Mutational exploration of a minibinder against a DUF2442 protein

The target is a DUF2442 domain-containing protein from Aggregatilinea.

Target sequence: MIGRIKKRDEPVAVDLSNGRVAITLRDGRIVSMPISFFTWLDKATPEQQANFEIYPDEIFWPDLEDGIDMYAFITGTWAKKRNVSEVG

Starting minibinder: QIHSLRLPRSMLLALYKKYRGYNEEELYAILLSMVRNNPEVKGFSEEVIENQAYAFVSRFLRFRDKIDAQ

Modelled complex:
């Protein structure tokens, strides 16, 4: 369990501007996804969105009781690809 | 389209009452079983289910540490 996230991949910053969740990793890479991919976050108020906590394995939003798992964020191993279609 | 499962505080309290003394491997097995049996994950790959279980363990351990520090 411990060790699923390599040190170089640990998050150090989160930026939610421009409609995306952009996470800066310890080695300087930035990985981002549209906020709309995280519907529970997208529908939150700006104040709720800003209230996050950075952990080595997760960005957690206590007001929302939910978070973004870093292993899934980096590897793309989400439940769906999304796509169920938002667009149809 | 699910990106993570929510783990509300009421469920964290219930897990704490039952499993606060368990080690991480035991907690992972319990939380993995809980995630696998959630109807919302029907059709998800095993890797995704495991990712959710890891996230649940991390959230529970942080919760337990806070309660135990009080």
């Amino acid at each position: 369990m411990i060790g699923r996230i390599k040190k170089r991949d640990e998050p150090v910053a989160v930026d939610l501007s421009n409609g995306r969740v952009a996470i800066t990793l310890r080695d300087g890479r930035i990985v981002s996804m549209p906020i709309s991919f995280f519907t529970w976050l997208d529908k939150a108020t700006p104040e709720q969105q800003a209230n996050f906590e950075i952990y080595p394995d997760e960005i957690f939003w206590p007001d929302l009781e939910d978070g973004i798992d870093m292993y899934a964020f980096i590897t793309g191993t989400w439940a769906k690809k999304r796509n169920v279609s938002e667009v149809g | 389209q699910i990106h993570s499962l929510r783990l509300p505080r009421s469920m964290l309290l219930a897990l704490y009452k039952k499993y606060r003394g368990y080690n991480e491997e035991e907690l992972y097995a319990i939380l993995l079983s809980m995630v696998r049996n959630n109807p919302e994950v029907k059709g998800f790959s095993e890797e995704v289910i495991e990712n959710q279980a890891y996230a649940f363990v991390s959230r529970f351990l942080r919760f337990r540490d806070k309660i135990d520090a009080q």

All structures and outcomes here are computed, with each verdict resting on the score of a predicted interface and none on an experiment.

The first mutant, R59E in the binder's third helix, is predicted to bind far more weakly than the starting design. R59 lies against the target's E58, F60 and D66 and forms salt bridges with both acids. With glutamate there, the model finds no reliable binding pose, probably because a negative charge now faces two others.

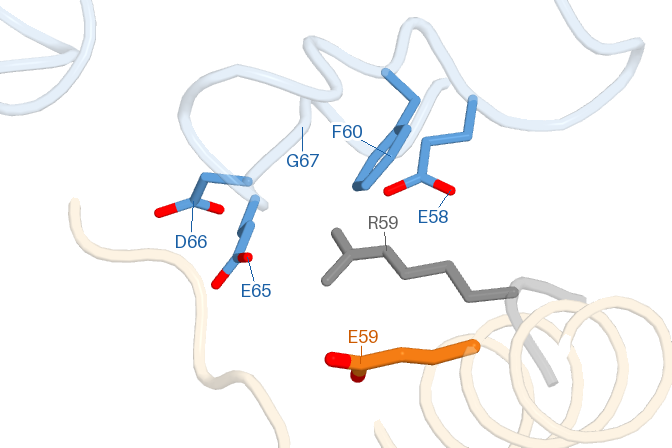
R59E near target E58, F60 and D66, with the old side chain in gray, the new one in orange and target residues in blue. Dashes in these pictures mark polar contacts in a single prediction; only those that persist from model to model count as bonds in the text.

E47D+N51A+R62D, all in the same helix, is also far inferior by the score. Originally, binder E47 hydrogen-bonds to target Y71, binder N51 to target R4 and T77, and binder R62 forms salt bridges with target D57 and E58. The mutant cannot be placed with confidence. Shortening two hydrogen-bonding side chains and reversing a charge could each do harm, and their effects cannot be separated.

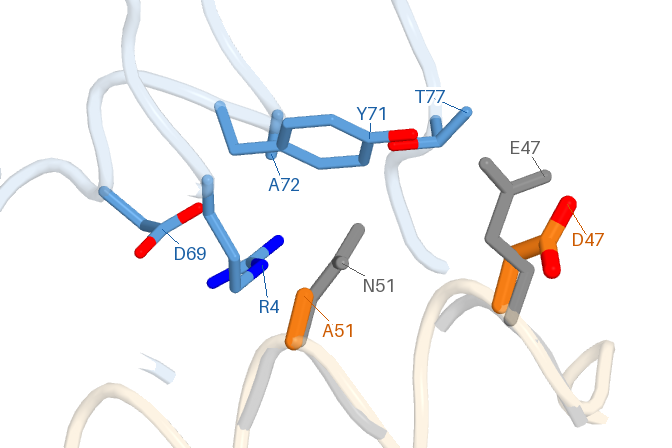
N51A and E47D, laid onto the earlier pose, with target R4, Y71 and T77.

S4P, in the binder's N-terminal loop, leaves predicted binding about the same. Serine hydrogen-bonds to the target's D66 and the backbone of G67, whereas proline, which has no hydrogen to donate, only grazes target W40. The serine's bonds therefore seem dispensable at this stage, and the starting design is kept.

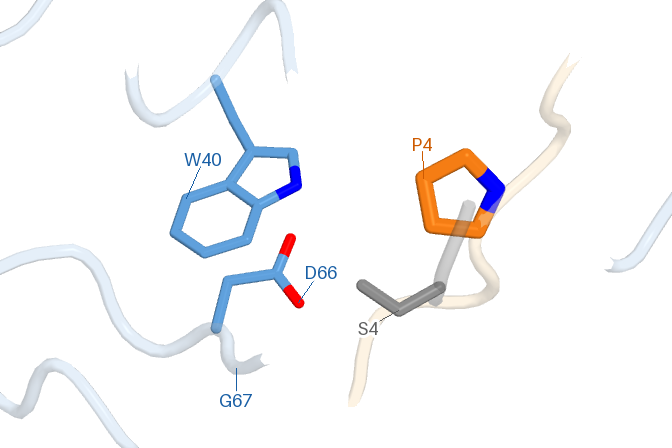
S4P beside target W40, D66 and G67.

The score is again little changed by H3L+N51V+V57T. In the third helix, V51 gives up the asparagine's hydrogen bonds and instead rests against target I2, D69 and Y71. Binder position 3, in the N-terminal loop, hardly meets the target with either side chain, and position 57 has no lasting contact. New packing may offset the lost bonds, but the valine is not tested alone here, and the mutations are not retained.

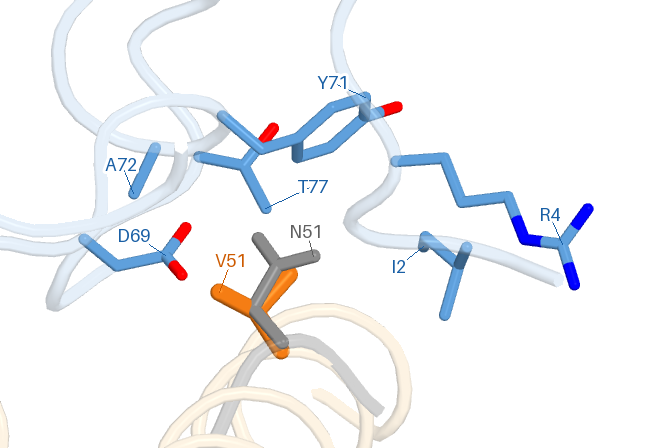
N51V among target I2, R4, D69, Y71 and T77.

F44Q, in the loop before the binder's third helix, is predicted to bind about as well as the start. Phenylalanine lies against the target's A79 and K80. Glutamine keeps the A79 contact and hydrogen-bonds to the K80 backbone, so a polar bond can apparently stand in for the ring without improving on it.

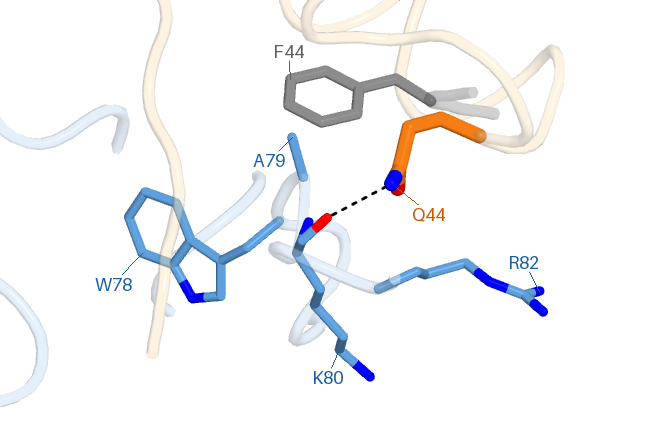
F44Q next to target A79 and K80.

Weaker binding is predicted for R62K. Like arginine, the lysine touches target Y55 and forms salt bridges with target D57 and E58, so its own contacts do not explain the decline. Elsewhere, binder R9 loses a backbone hydrogen bond to target E65 and binder R59 packs less against target E58, but both changes also accompany the neutral F44Q. Arginine's broad guanidinium group may simply span two acids better.

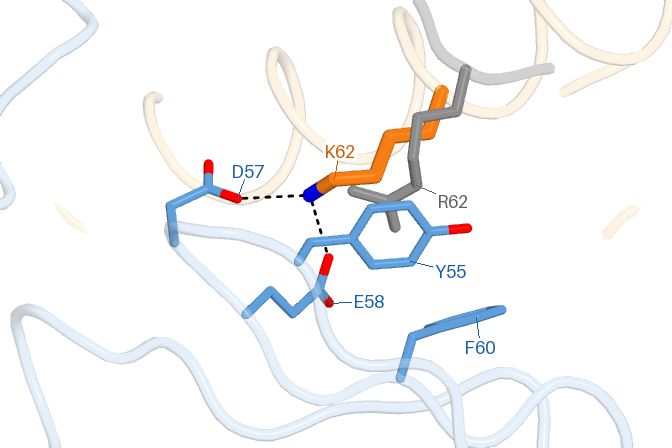
R62K facing target Y55, D57 and E58.

S58K, in the third helix, scores much like the starting design and is set aside. The serine's hydrogen bond to target D57 gives way to packing on that residue and a salt bridge with target D69. A positive charge suits this acidic surface, but the exchange appears to be an even one.

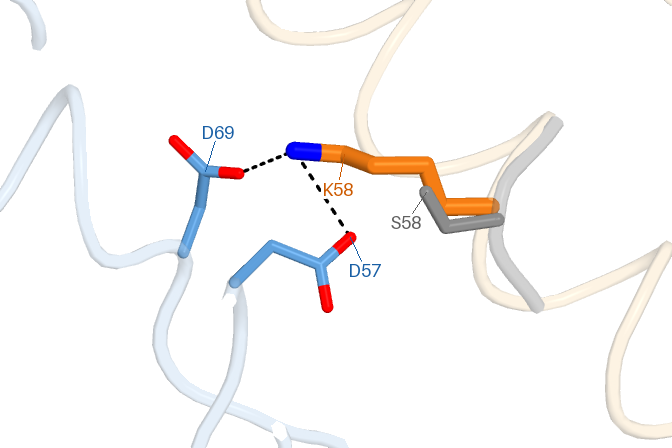
S58K with target D57 and D69.

Y54A, a turn earlier in that helix, is predicted to bind more tightly and becomes the best design so far. Alanine touches the same target residues as tyrosine, M1 and R4. Elsewhere, binder R6 gains a salt bridge with target D66 and a hydrogen bond to the L64 backbone, and binder E24 reaches target I2, while hydrogen bonds from binder S4, R9 and N51 are lost. Removing the ring plausibly lets the binder settle more comfortably against the target's N-terminus.

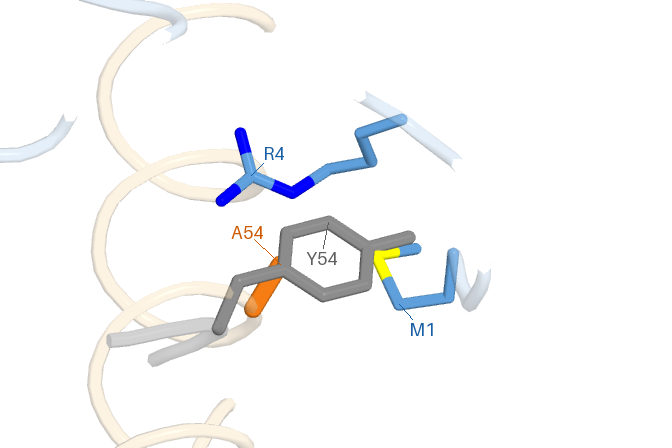
Y54A against target M1 and R4.

Built on that design, Y28N+E47I+A54W is far inferior by the score. In the binder's second helix, N28 loses the tyrosine's contact with target M1. In the third, I47 still touches target T77 but cannot hydrogen-bond to Y71, and W54 lies against target M1 and I2. The contacts gained with Y54A disappear. This fits a preference for a small residue at 54, although the other two mutations may share the blame.

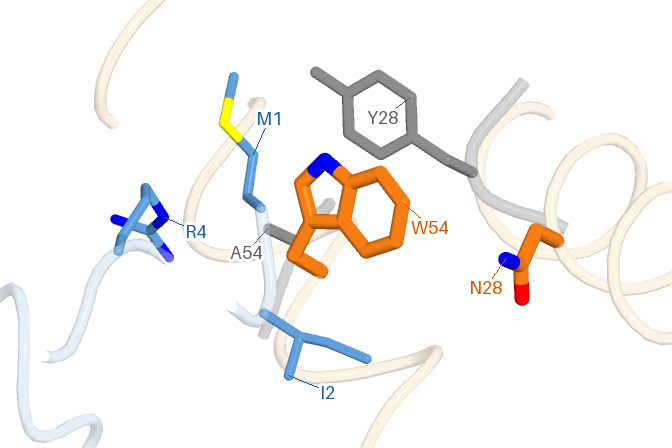
A54W and Y28N near target M1, I2 and R4.

F44E+N51Y+S58H is likewise predicted to bind much more weakly than the best design so far. The pose shifts, and binder Y51 packs against target D69 and Y71 and bonds to the Y71 backbone, in place of the asparagine's hydrogen bonds to R4 and D69. Binder E44 contacts the target much as glutamine did, while H58 preserves the hydrogen bond to target D57. Crowding by the tyrosine is a plausible cause, though it is not isolated.

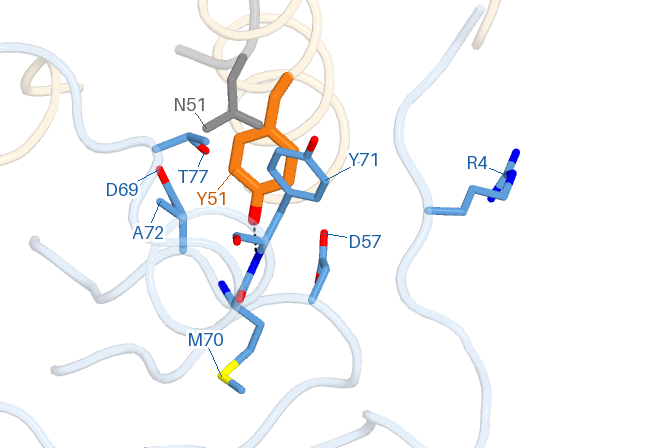
N51Y among target R4, D69 and Y71.

Q1S+R20G+F44Y is superior by the score, and all three loop mutations are carried forward. Binder Q1 only brushes the target, and neither S1 nor either residue at position 20 makes a lasting contact. Y44 lies against target K80 alone, where phenylalanine also reached A79 and K81. Meanwhile, binder H3 comes to rest on target F37 and W78, and binder R9 regains its backbone bond to target E65. The gain may come from this reseating of the N-terminal segment, but no single mutation can be credited.

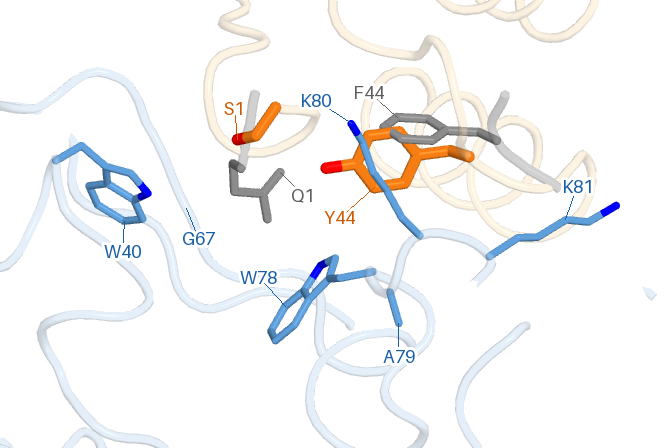
F44Y and Q1S near target W40, A79, K80 and K81.

R6K, in the N-terminal loop, is predicted to bind more weakly than this new best design. Arginine both forms a salt bridge with target E65 and hydrogen-bonds to the L64 backbone. Lysine makes only a salt bridge with target D66, and binder V48 loses contact with target W78. Charge alone seems insufficient, perhaps because arginine can donate hydrogen bonds in more directions.

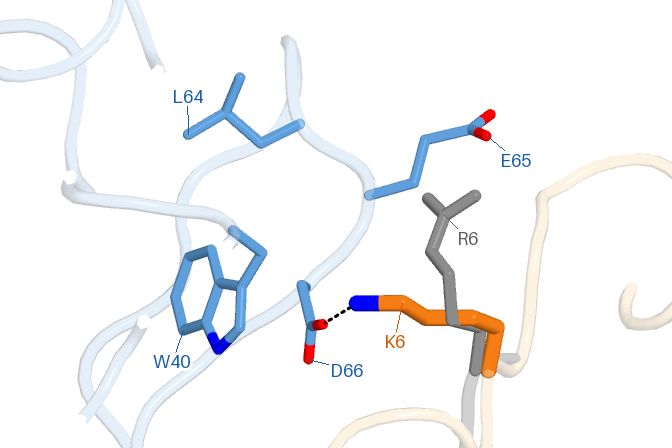
R6K beside target L64, E65 and D66.

For I2P, in the same loop, the model predicts tighter binding, making it the best design so far. Isoleucine scarcely reaches target W78, whereas proline packs against it and makes a backbone hydrogen bond. The rest of the loop engages too: binder H3 bonds through its backbone to target W40, and binder S4 and the L5 backbone bond to target D66. Proline restricts backbone rotation and may hold the loop in a fitting shape, outweighing the loss of the bonds from binder R6 to target L64 and binder R59 to target D66.

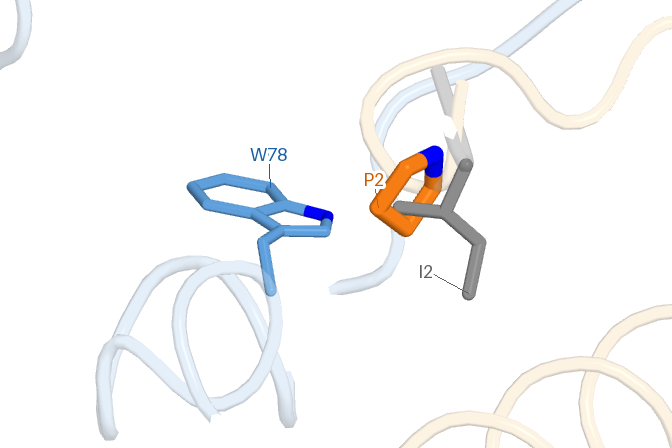
I2P against target W78.

With that proline in place, R6K+P8T+R9K is inferior by the score. Binder R6 now lies along target E65 and D66, with a salt bridge to the first and a backbone bond to the second, but K6 only bonds to the target's L64 backbone. T8 packs against target E65, and K9, in the first helix, keeps its backbone bond to that residue. Binder H3 and L5 lose their backbone bonds, suggesting a loosened loop.

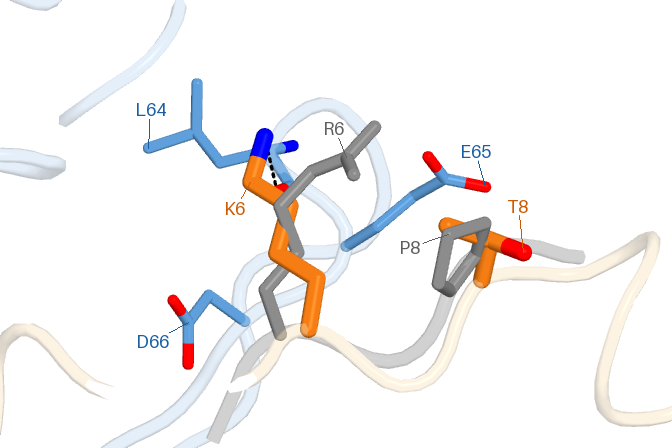
R6K and P8T alongside target L64, E65 and D66.

P8T alone is also predicted to weaken binding. Threonine makes fuller contact with target E65 than proline does, yet binder H3 loses its hold on target F37, W40 and W78. P8, just before the first helix, therefore seems to matter more for shaping the loop than for touching the target.

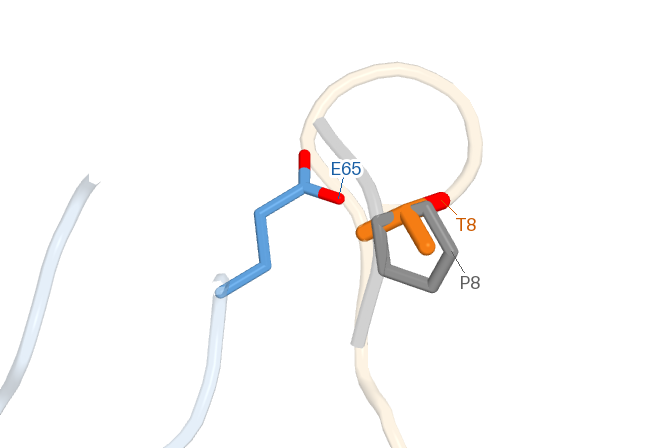
P8T next to target E65.

On its own, N51V is far inferior by the score to the best design so far. Valine packs against target D69, Y71 and T77 but cannot reproduce the asparagine's hydrogen bonds to R4 and D69. Binder L5 and R6 also lose their backbone bonds to target D66, and L5 leaves D69. Since valine was tolerated in H3L+N51V+V57T, its cost evidently depends on context. Either the accompanying mutations compensated there, or asparagine matters more once the loop is seated nearby.

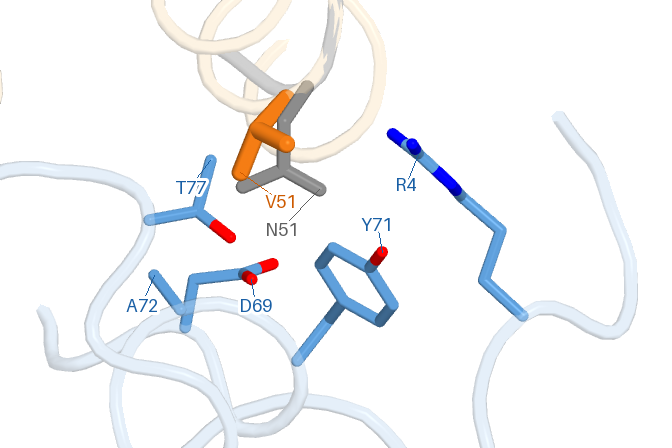
N51V with target R4, D69, Y71 and T77.

H3L+S4P+R6K is predicted to bind far more weakly. Binder L3 and P4 make no lasting contact, forfeiting the histidine's hold on target F37, W40 and W78 and the serine's bond to D66, while K6 is left with a salt bridge to target D66. Binder S1 picks up backbone bonds as L5 and L7 lose theirs, which suggests the loop has slipped along the target. H3L and S4P appeared in neutral mutants earlier, but the loop then had fewer contacts to lose.

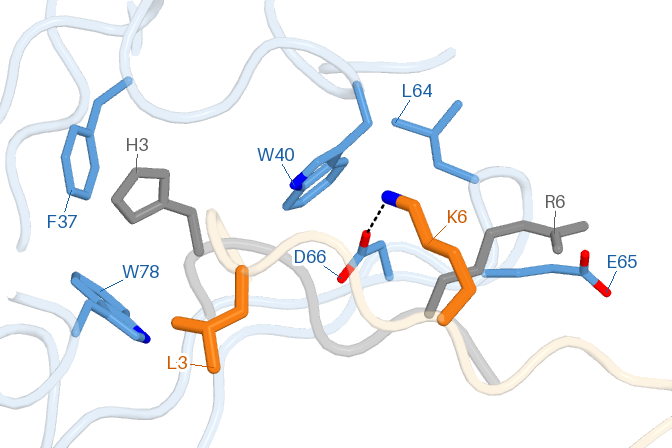
R6K and H3L near target F37, W40, E65, D66 and W78.

A large drop in predicted binding also follows R6Q. The uncharged glutamine loses the salt bridge to target E65 and only skims L64 and D66. Binder P2 no longer packs against target W78, and binder H3 and L5 lose their backbone bonds. Together with the lysine mutants, this suggests that arginine anchors the whole loop through both its charge and its shape.

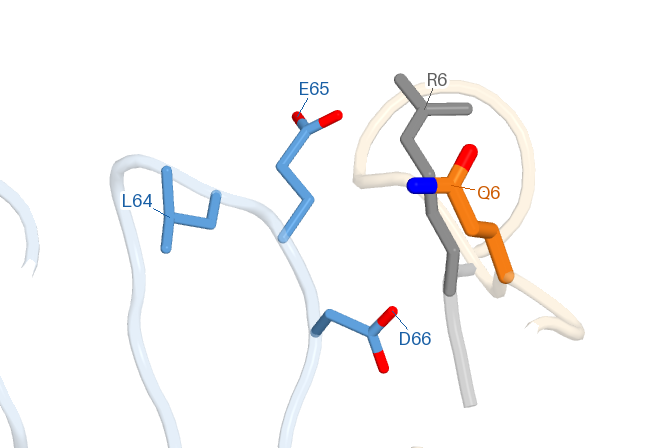
R6Q beside target L64, E65 and D66.

The best design overall carries Q1S+I2P+R20G+F44Y+Y54A. It is far superior to the starting design by the score, and its interface is predicted with confidence.

Final minibinder: SPHSLRLPRSMLLALYKKYGGYNEEELYAILLSMVRNNPEVKGYSEEVIENQAAAFVSRFLRFRDKIDAQ

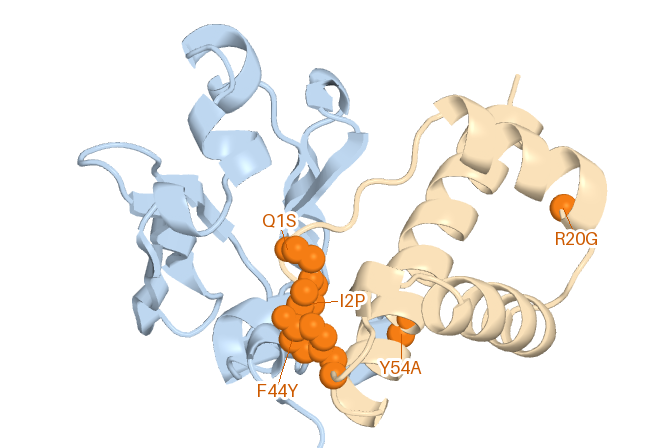
The final complex, with the target in pale blue, the binder in pale orange and side chains that differ from the start as orange spheres.

The predictions favor a binder that meets this target's acidic surface with arginines. Binder R6 pairs with target E65, R59 with target E58 beside F60, and R62 with target D57 and E58 beside Y55. Lysine falls short at 6 and 62, and glutamine at 6 or glutamate at 59 is far more costly in the model.

They also favor a well-shaped N-terminal loop, with prolines at binder positions 2 and 8. In the final model, binder P2 and H3 cover target W78, H3 also reaches F37 and W40, and backbone hydrogen bonds from binder L5, R6, L7 and R9 tie the segment to the target strand at E65 and D66. Mutations that unseat this loop are best avoided, even when they add a local contact.

In the binder's third helix, the predictions favor asparagine at 51, bonded to target R4 and D69, and a small residue such as alanine at 54, against target M1. Binder E47 and V48 meet the target's Y71 to K80 region, although neither is tested alone. Positions 44 and 58 appear more permissive, accepting glutamine and lysine respectively in the starting design. Bulk at 54 and a hydrophobic replacement at 51 are disfavored, the latter a reminder that a mutation tolerated in one design may be costly in its successor.